# Design review: a minibinder for a BpLec-like C-type lectin

Target, a BpLec-like C-type lectin from Toxicofera: MGLSMYIGLCCLGILITNPFLGAKAASCNRDWLQKQGNCYGYFDQRLSWDDAELECQSYGPGCHLASILSSQESSLVSAYVKDKQGSSSHVWMGLRDISGKRRWRWADESTYNYKAWMAHQPDNSRKIEHCVELTKFSGFKLWNDNFCGNLNAYICKYQL

Starting binder: QDMTVNEVYDIFHKLSRPELKKLYRRLKERQEALAKAPDTAENRRKRERVEMMIWIVKKLLAQ

Modelled complex:
């Protein structure tokens, strides 16, 4: 089964079934949402932001608490979370203020451009380190900064 | 028609701390009364709205 036999198969028009072209067709983890080259996993277990990020990282390389980088992605994620949860918990996503000086950074290192803060937010309550939740009271479309130690459900994301 | 979380926040944000504390007390009383109400769709909606209002007041008082 040397190289010459493999070449012969290609010459017989088997190129469209070449296992090297289709063998790595990526798919998301079991029961995760796949949309536009991303995988999203919602988890109802309530964890601190740091523990939720560790859990997200455990699901595969490049997996973090989810970034939300456009209004289209916001609508997709909010619909997915609503389908999985309803309104029992706010939801951790991947945005945090590392220094407490409102220097917001995504856990997956995406550029921070898109913003969907709830009115009058971020407010940096109690002048401590803050993490960002999707508020259930907005249908998971608007962002609130909150104490990172609070226990919330969370959403993970990785790229295929 | 129910107000959005942003519309409620904008109204409550303008209240003084004594007004927020009074509002918190009344919202807790209403929450307690609603907990005893029949489990209907309308009463579930009312409970969620009171929960939202309490959440906003607590966030404002924490500032």
């Amino acid at each position: 089964m040397g190289l010459s036999m493999y070449i012969g198969l290609c010459c017989l028009g088997i190129l469209i079934t070449n296992p090297f072209l289709g063998a790595k067709a990526a798919s998301c983890n079991r029961d995760w949402l796949q949309k536009q080259g991303n995988c999203y996993g919602y988890f109802d277990q309530r964890l601190s932001w740091d523990d939720a990020e560790l859990e997200c990282q455990s699901y595969g390389p490049g997996c973090h608490l989810a970034s939300i980088l456009s209004s289209q992605e916001s609508s997709l994620v909010s619909a997915y979370v609503k389908d999985k949860q309803g309104s029992s918990s706010h939801v951790w996503m991947g945005l945090r203020d590392i220094s407490g000086k409102r220097r917001w950074r995504w856990a997956d290192e995406s550029t921070y451009n898109y913003k969907a803060w709830m009115a009058h937010q971020p407010d940096n309550s109690r002048k401590i380190e803050h993490c960002v939740e999707l508020t259930k009271f907005s249908g998971f479309k608007l962002w609130n900064d909150n104490f990172c130690g609070n226990l919330n459900a969370y959403i993970c994301k990785y790229q295929l | 028609q129910d107000m959005t979380v942003n519309e409620v926040y904008d109204i409550f944000h303008k209240l003084s701390r004594p007004e927020l504390k009074k509002l918190y007390r009344r919202l807790k009383e209403r929450q307690e009364a609603l907990a005893k109400a029949p489990d209907t769709a309308e009463n579930r909606r009312k409970r969620e709205r009171v929960e939202m209002m309490i959440w906003i007041v607590k966030k404002l008082l924490a500032q």

The target site is mostly loops, with a hydrophobic patch at Met118 and Phe137 and a polar region around Gln121, Asp123, Asn144 and Asp145. Binder helix 1 lies along target residues Met118 to Gln121. From helix 3, Glu51 pairs with target Lys136, Trp55 covers the hydrophobic patch, and Lys59 reaches the polar region. Below, residues numbered up to 63 are the binder's and higher ones the target's.

All structures and effects on binding are predicted, not measured. Each candidate is built on and compared with the template, the best design so far.

## 1. Tyr9 to Phe, Glu29 to Arg, Gln63 to Arg

The modelled interface improves, and this candidate becomes the template. Phe9 keeps the packing against target Met118 and His120 but gives up a hydrogen bond to Gln121. Arg63 only grazes Asp123, to which glutamine hydrogen-bonded, and position 29 has no steady contact either way. These contacts do not explain the gain.

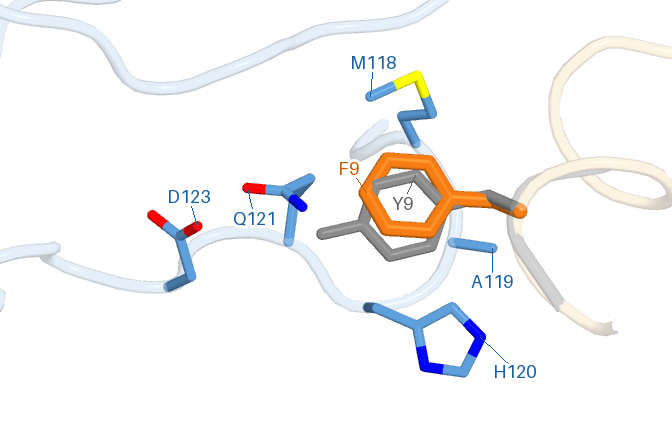
Tyr9 to Phe, with the old side chain gray, the new one orange, and target residues including Met118, His120 and Gln121 blue. Only one of the repeated predictions is pictured each time, with dashes for its possible hydrogen bonds; the discussion ignores those that don't recur across predictions.

## 2. Glu51 to Val

The modelled interface deteriorates. Valine still rests against target Phe137 but cannot form the salt bridge to Lys136, suggesting that the charge pair matters.

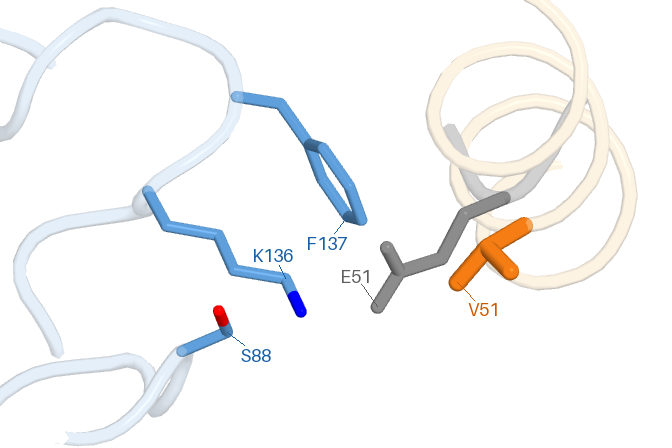
Glu51 to Val beside target Ser88, Lys136 and Phe137.

## 3. Asn6 to Ser, Asp10 to Gln, Met52 to Arg

Here the modelled interface deteriorates sharply, and the binder cannot be placed reliably. In the template, Asn6 hydrogen-bonds to the target's Ala119 backbone, Asp10 bonds to His120, and Met52 lies against Phe137. A charge at that hydrophobic contact may be costly, but no replacement is isolated.

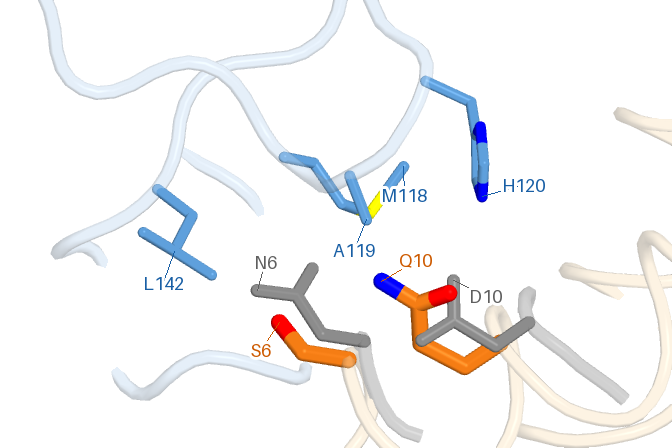
Asn6 to Ser and Asp10 to Gln near target Ala119 and His120.

## 4. Met52 to Asn, Lys59 to Glu

The modelled interface again deteriorates severely, with no dependable binding geometry. Lys59 forms salt bridges with target Asp123 and Asp145, which would probably repel glutamate. Asparagine also offers Phe137 less nonpolar surface than methionine does.

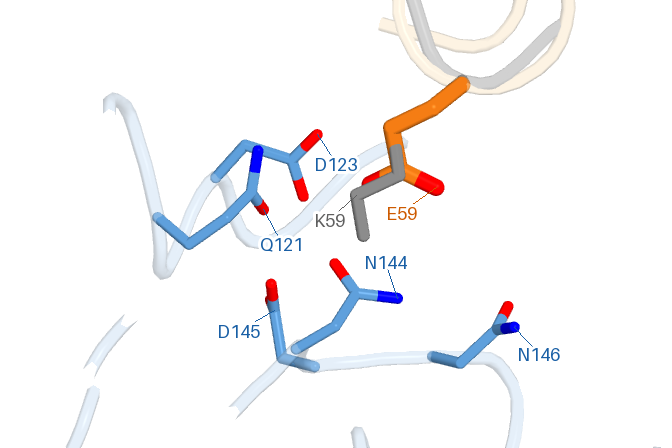
Lys59 to Glu, laid onto the template's pose, near target Asp123, Asn144 and Asp145.

## 5. Glu51 to Pro, Ala62 to Lys

This pair makes the modelled interface deteriorate greatly. Pro51 loses the bridge to target Lys136 and most contact with Phe137, and may distort helix 3. Position 62 shifts from grazing Ser125 and Arg126 to grazing Glu129, while a new bridge from Lys59 to Glu129 does not rescue the candidate.

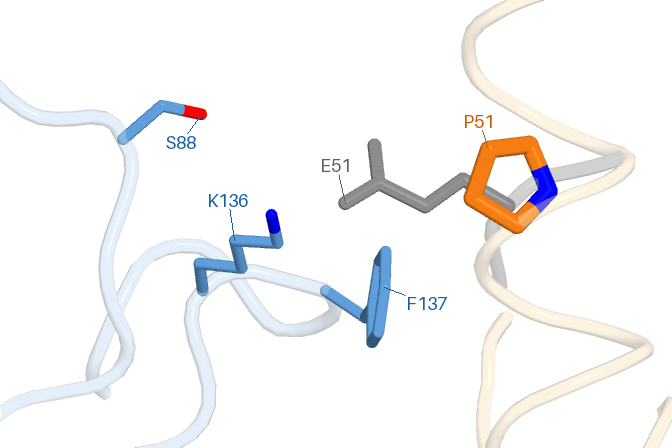
Glu51 to Pro beside target Lys136 and Phe137.

## 6. Phe9 to Met, His13 to Tyr

The modelled interface improves, and both replacements carry forward. Position 9 trades target Met118 for Ala119 while staying against His120, and Tyr13 meets His120 as histidine did. A flexible chain and a larger ring may fit this loop better, though their contributions cannot be separated.

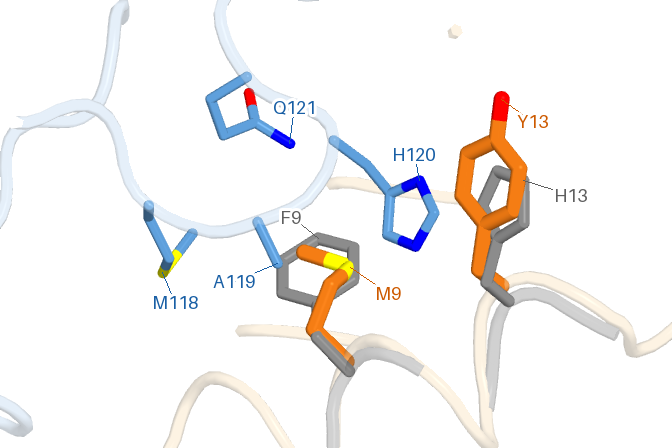
Phe9 to Met and His13 to Tyr along target Met118, Ala119, His120 and Gln121.

## 7. Met9 to Glu

With this single replacement, the modelled interface deteriorates sharply. Glu9 leaves target Ala119 and hydrogen-bonds to Gln121, while Lys59 loses its own bond to Gln121 and its bridges to Asp123 and Asp145. The new carboxylate appears to disrupt the lysine's network.

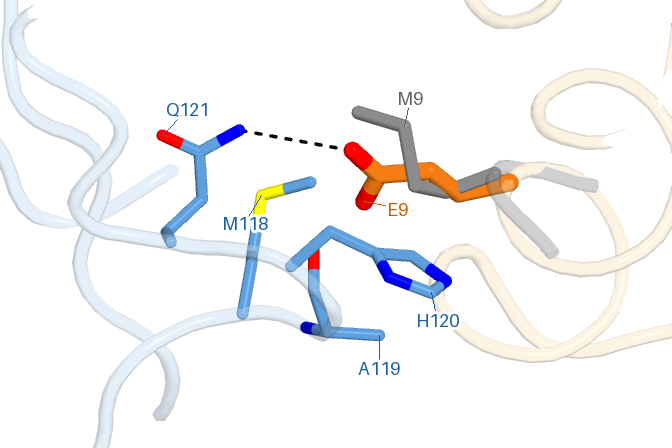
Met9 to Glu near target Ala119, His120 and Gln121.

## 8. Met9 to Arg, Lys59 to Arg, Arg63 to Glu

A large deterioration of the modelled interface follows. Arg9 bonds to the target's Ala119 backbone but leaves His120, and Val5 loses Met118. Arg59 hydrogen-bonds to Asn146 and the Asp145 backbone without lysine's salt bridges, and Glu63 brings a like charge near Asp123. Any of these could contribute.

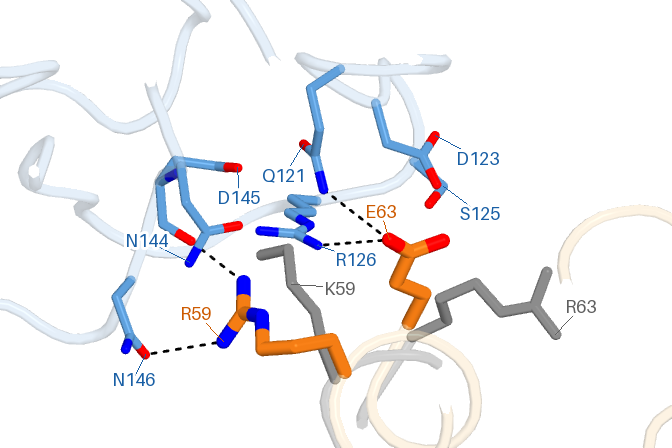
Lys59 to Arg and Arg63 to Glu near target Asp123, Arg126, Asp145 and Asn146.

## 9. Asn6 to Phe, Tyr13 to Ser

The modelled interface deteriorates markedly. Phe6 adds packing against target Met118 and Leu142 but forfeits the hydrogen bond to the Ala119 backbone. Ser13 bonds to His120, while Met9 slides from His120 to Met118. The added hydrophobic contact seems not to repay the disturbance along this loop.

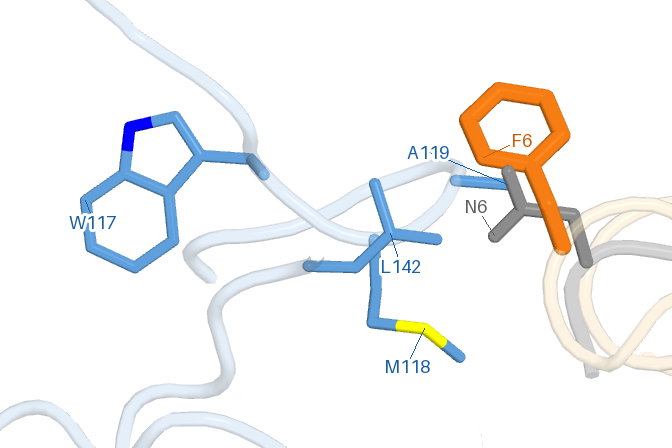
Asn6 to Phe among target Trp117, Met118, Ala119 and Leu142.

## 10. Val5 to Thr, Met52 to Leu, Lys59 to Arg

Together these make the modelled interface deteriorate steeply. Thr5 exchanges packing on target Phe137 and Ser138 for Leu142 contact and a bond to the Phe137 backbone, while Leu52 stays against Phe137. Arg59 keeps much of lysine's network but misses Asp123, a plausible though unisolated cause.

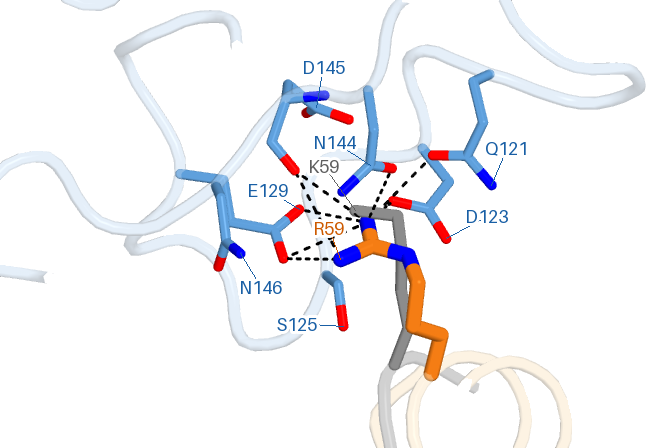
Lys59 to Arg near target Gln121, Asp123, Asn144 and Asp145.

## 11. Asp10 to Glu

The modelled interface is essentially unchanged, so the template keeps Asp10. Glutamate preserves the hydrogen bond to target His120 and adds packing there, with no evident benefit.

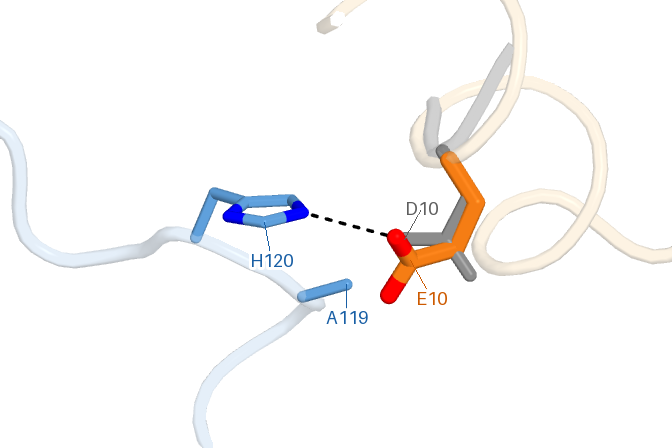
Asp10 to Glu beside target Ala119 and His120.

## 12. Glu48 to Phe

This replacement improves the modelled interface and joins the template. Glutamate lay against target Phe137, whereas phenylalanine also reaches Lys136. Its ring probably makes a better partner for the aromatic face and the lysine's hydrocarbon stem.

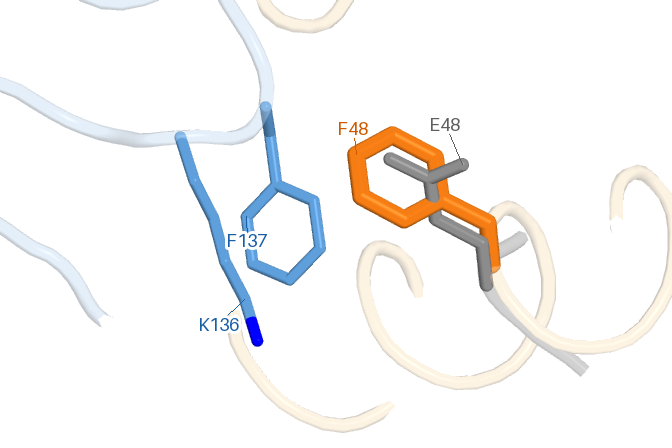
Glu48 to Phe beside target Lys136 and Phe137.

## 13. Met9 to Asn, Tyr13 to Phe, Glu51 to Lys

The modelled interface deteriorates badly. Asn9 swaps methionine's packing for a bond to the target's Ala119 backbone, while Phe13 stays on His120. Lys51 removes the bridge to Lys136 and may repel it, so losses on both helices could contribute.

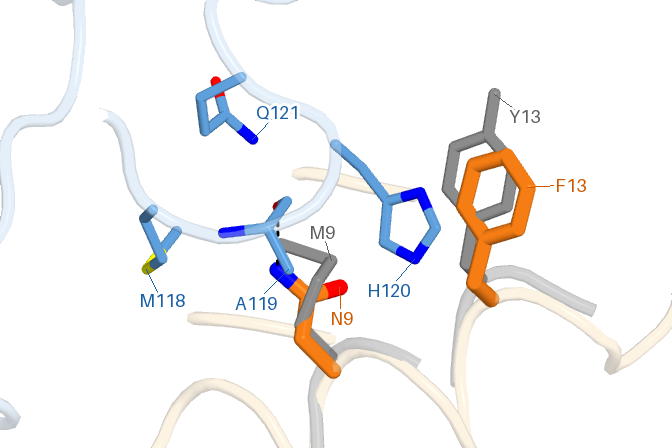
Met9 to Asn and Tyr13 to Phe near target Ala119 and His120.

## 14. Glu51 to Trp

With tryptophan here, the modelled interface deteriorates greatly. The ring contacts target Ser88, Lys136 and Phe137, but the salt bridge is gone. Broader packing apparently cannot replace the charge, and the bulk may fit poorly.

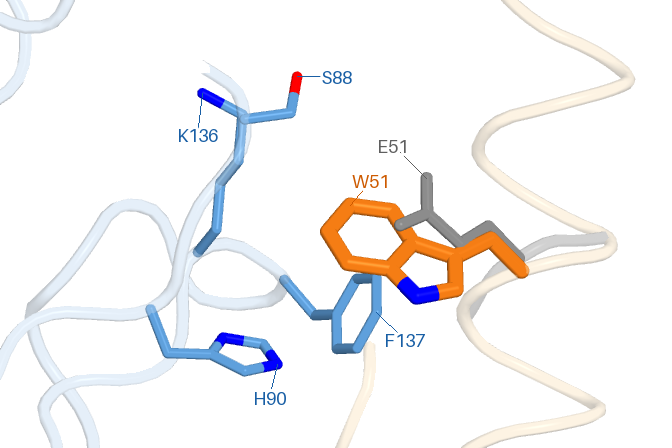
Glu51 to Trp among target Ser88, His90, Lys136 and Phe137.

## 15. Asn6 to Arg, Lys59 to Ser

The modelled interface deteriorates severely. Arg6 loses the bond to the target's Ala119 backbone, and the short, neutral Ser59 only brushes Gln121 and Asp123. New packing of Met9 on Met118 and Trp55 on Thr135 seems insufficient to offset these polar losses.

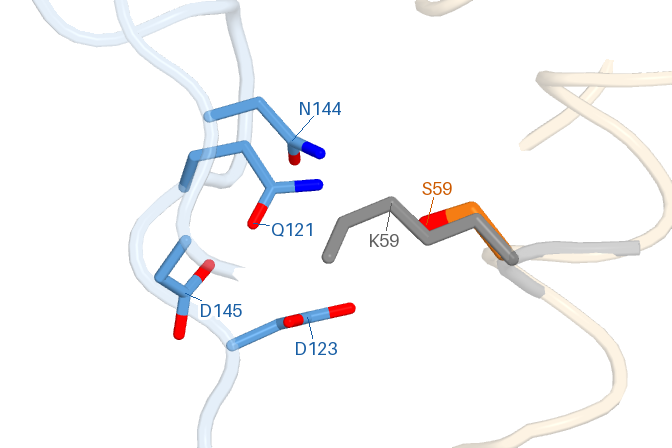
Lys59 to Ser near target Gln121, Asp123, Asn144 and Asp145.

## 16. Phe48 to Val, Trp55 to Val

The result is a steep deterioration of the modelled interface. Val48 scarcely reaches target Phe137. Val55 retains Phe137 but loses tryptophan's hydrogen bond to His90 and its packing on His90, Met118 and Asn144. Lys59 also loses its bridge to Asp123. The valines are probably too small to cover this surface.

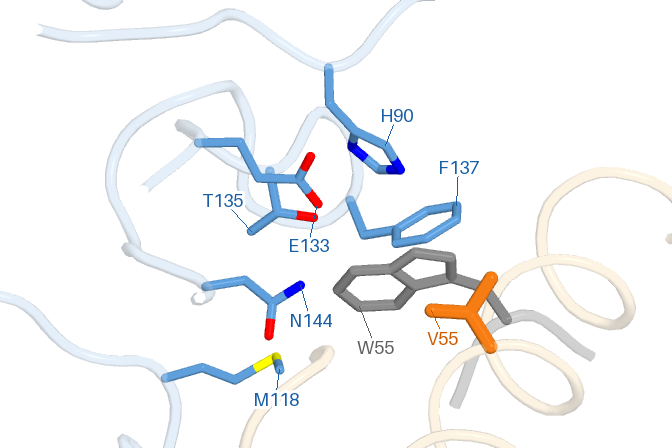
Trp55 to Val among target His90, Met118, Phe137 and Asn144.

## 17. Glu51 to His

The modelled interface deteriorates. His51 keeps target Phe137 and hydrogen-bonds to Lys136, apparently a poorer substitute for the salt bridge. The binder's Ala62 backbone also loses its bond to Ser125.

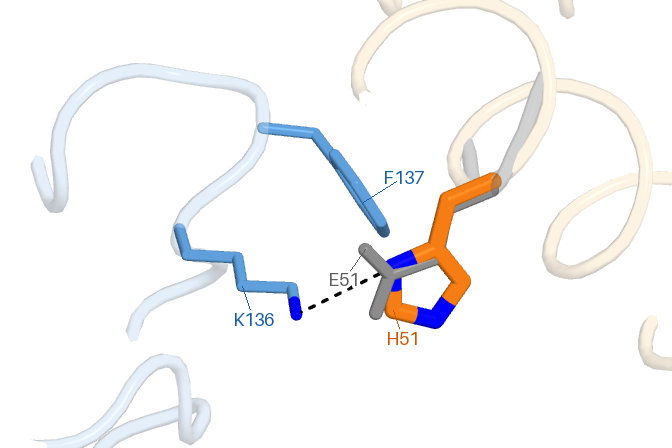
Glu51 to His beside target Lys136 and Phe137.

## 18. Phe48 to Trp

The modelled interface holds about level, and Phe48 stays. Tryptophan meets the same target residues, Lys136 and Phe137, suggesting that the smaller ring suffices.

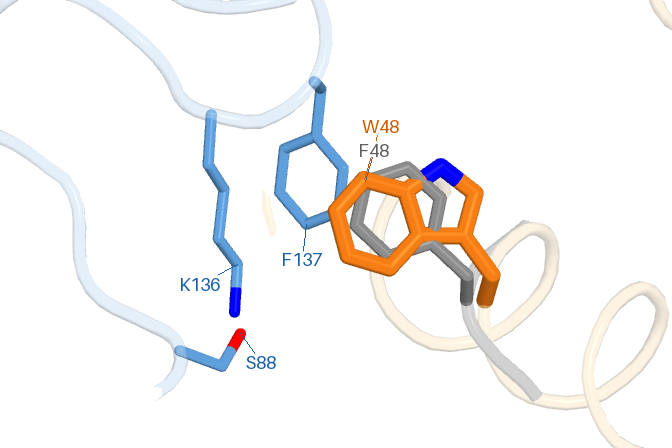
Phe48 to Trp near target Ser88, Lys136 and Phe137.

## 19. Val5 to Ser, Met9 to Trp

In this candidate the modelled interface deteriorates sharply. Ser5 loses target Met118 and Ser138. Trp9 extends onto Gln121, perhaps crowding Lys59, which loses its bond there. The bond from Ala62 to Ser125 also disappears, and either replacement could be responsible.

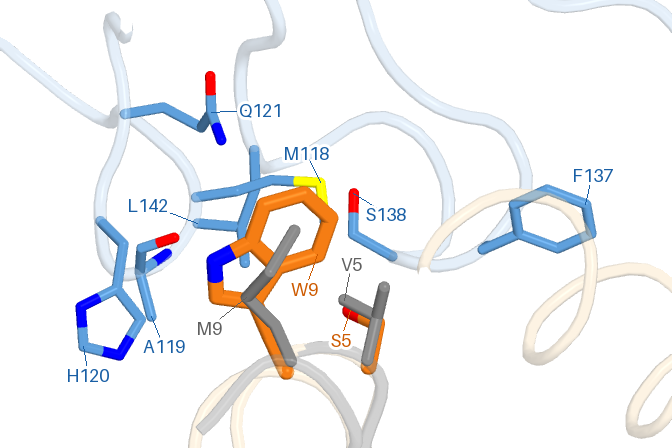
Val5 to Ser and Met9 to Trp near target Met118, His120, Gln121 and Phe137.

## The resulting design and what the target favors

The best design overall is candidate 12: QDMTVNEVMDIFYKLSRPELKKLYRRLKRRQEALAKAPDTAENRRKRFRVEMMIWIVKKLLAR

Relative to the start, it carries Tyr9 to Met, His13 to Tyr, Glu29 to Arg, Glu48 to Phe and Gln63 to Arg. Its modelled interface is greatly improved and confidently predicted.

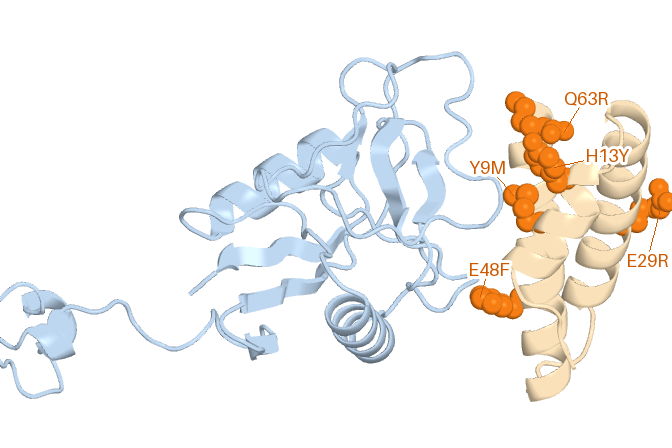
The final complex, with the target pale blue, the binder pale orange, and side chains that differ from the start as orange spheres.

On binder helix 3, the predictions favor an aromatic residue at 48 and glutamate at 51, against target Phe137 and Lys136. Single replacements support both choices. They also favor keeping Met52 and Trp55 over the hydrophobic patch and Lys59 at target Asp123 and Asp145, although these positions change only in combinations.

On helix 1, the favored arrangement has nonpolar Val5 and Met9, Asn6 bonded to the target's Ala119 backbone, and Tyr13 with either acidic residue at 10 against His120.

The predictions disfavor glutamate at 9, losing the negative charge at 51, and shrinking the aromatics at 48 and 55 together. Every candidate that replaces Lys59 fares far worse, even with arginine, so new contacts are best sought where they leave that lysine's network intact.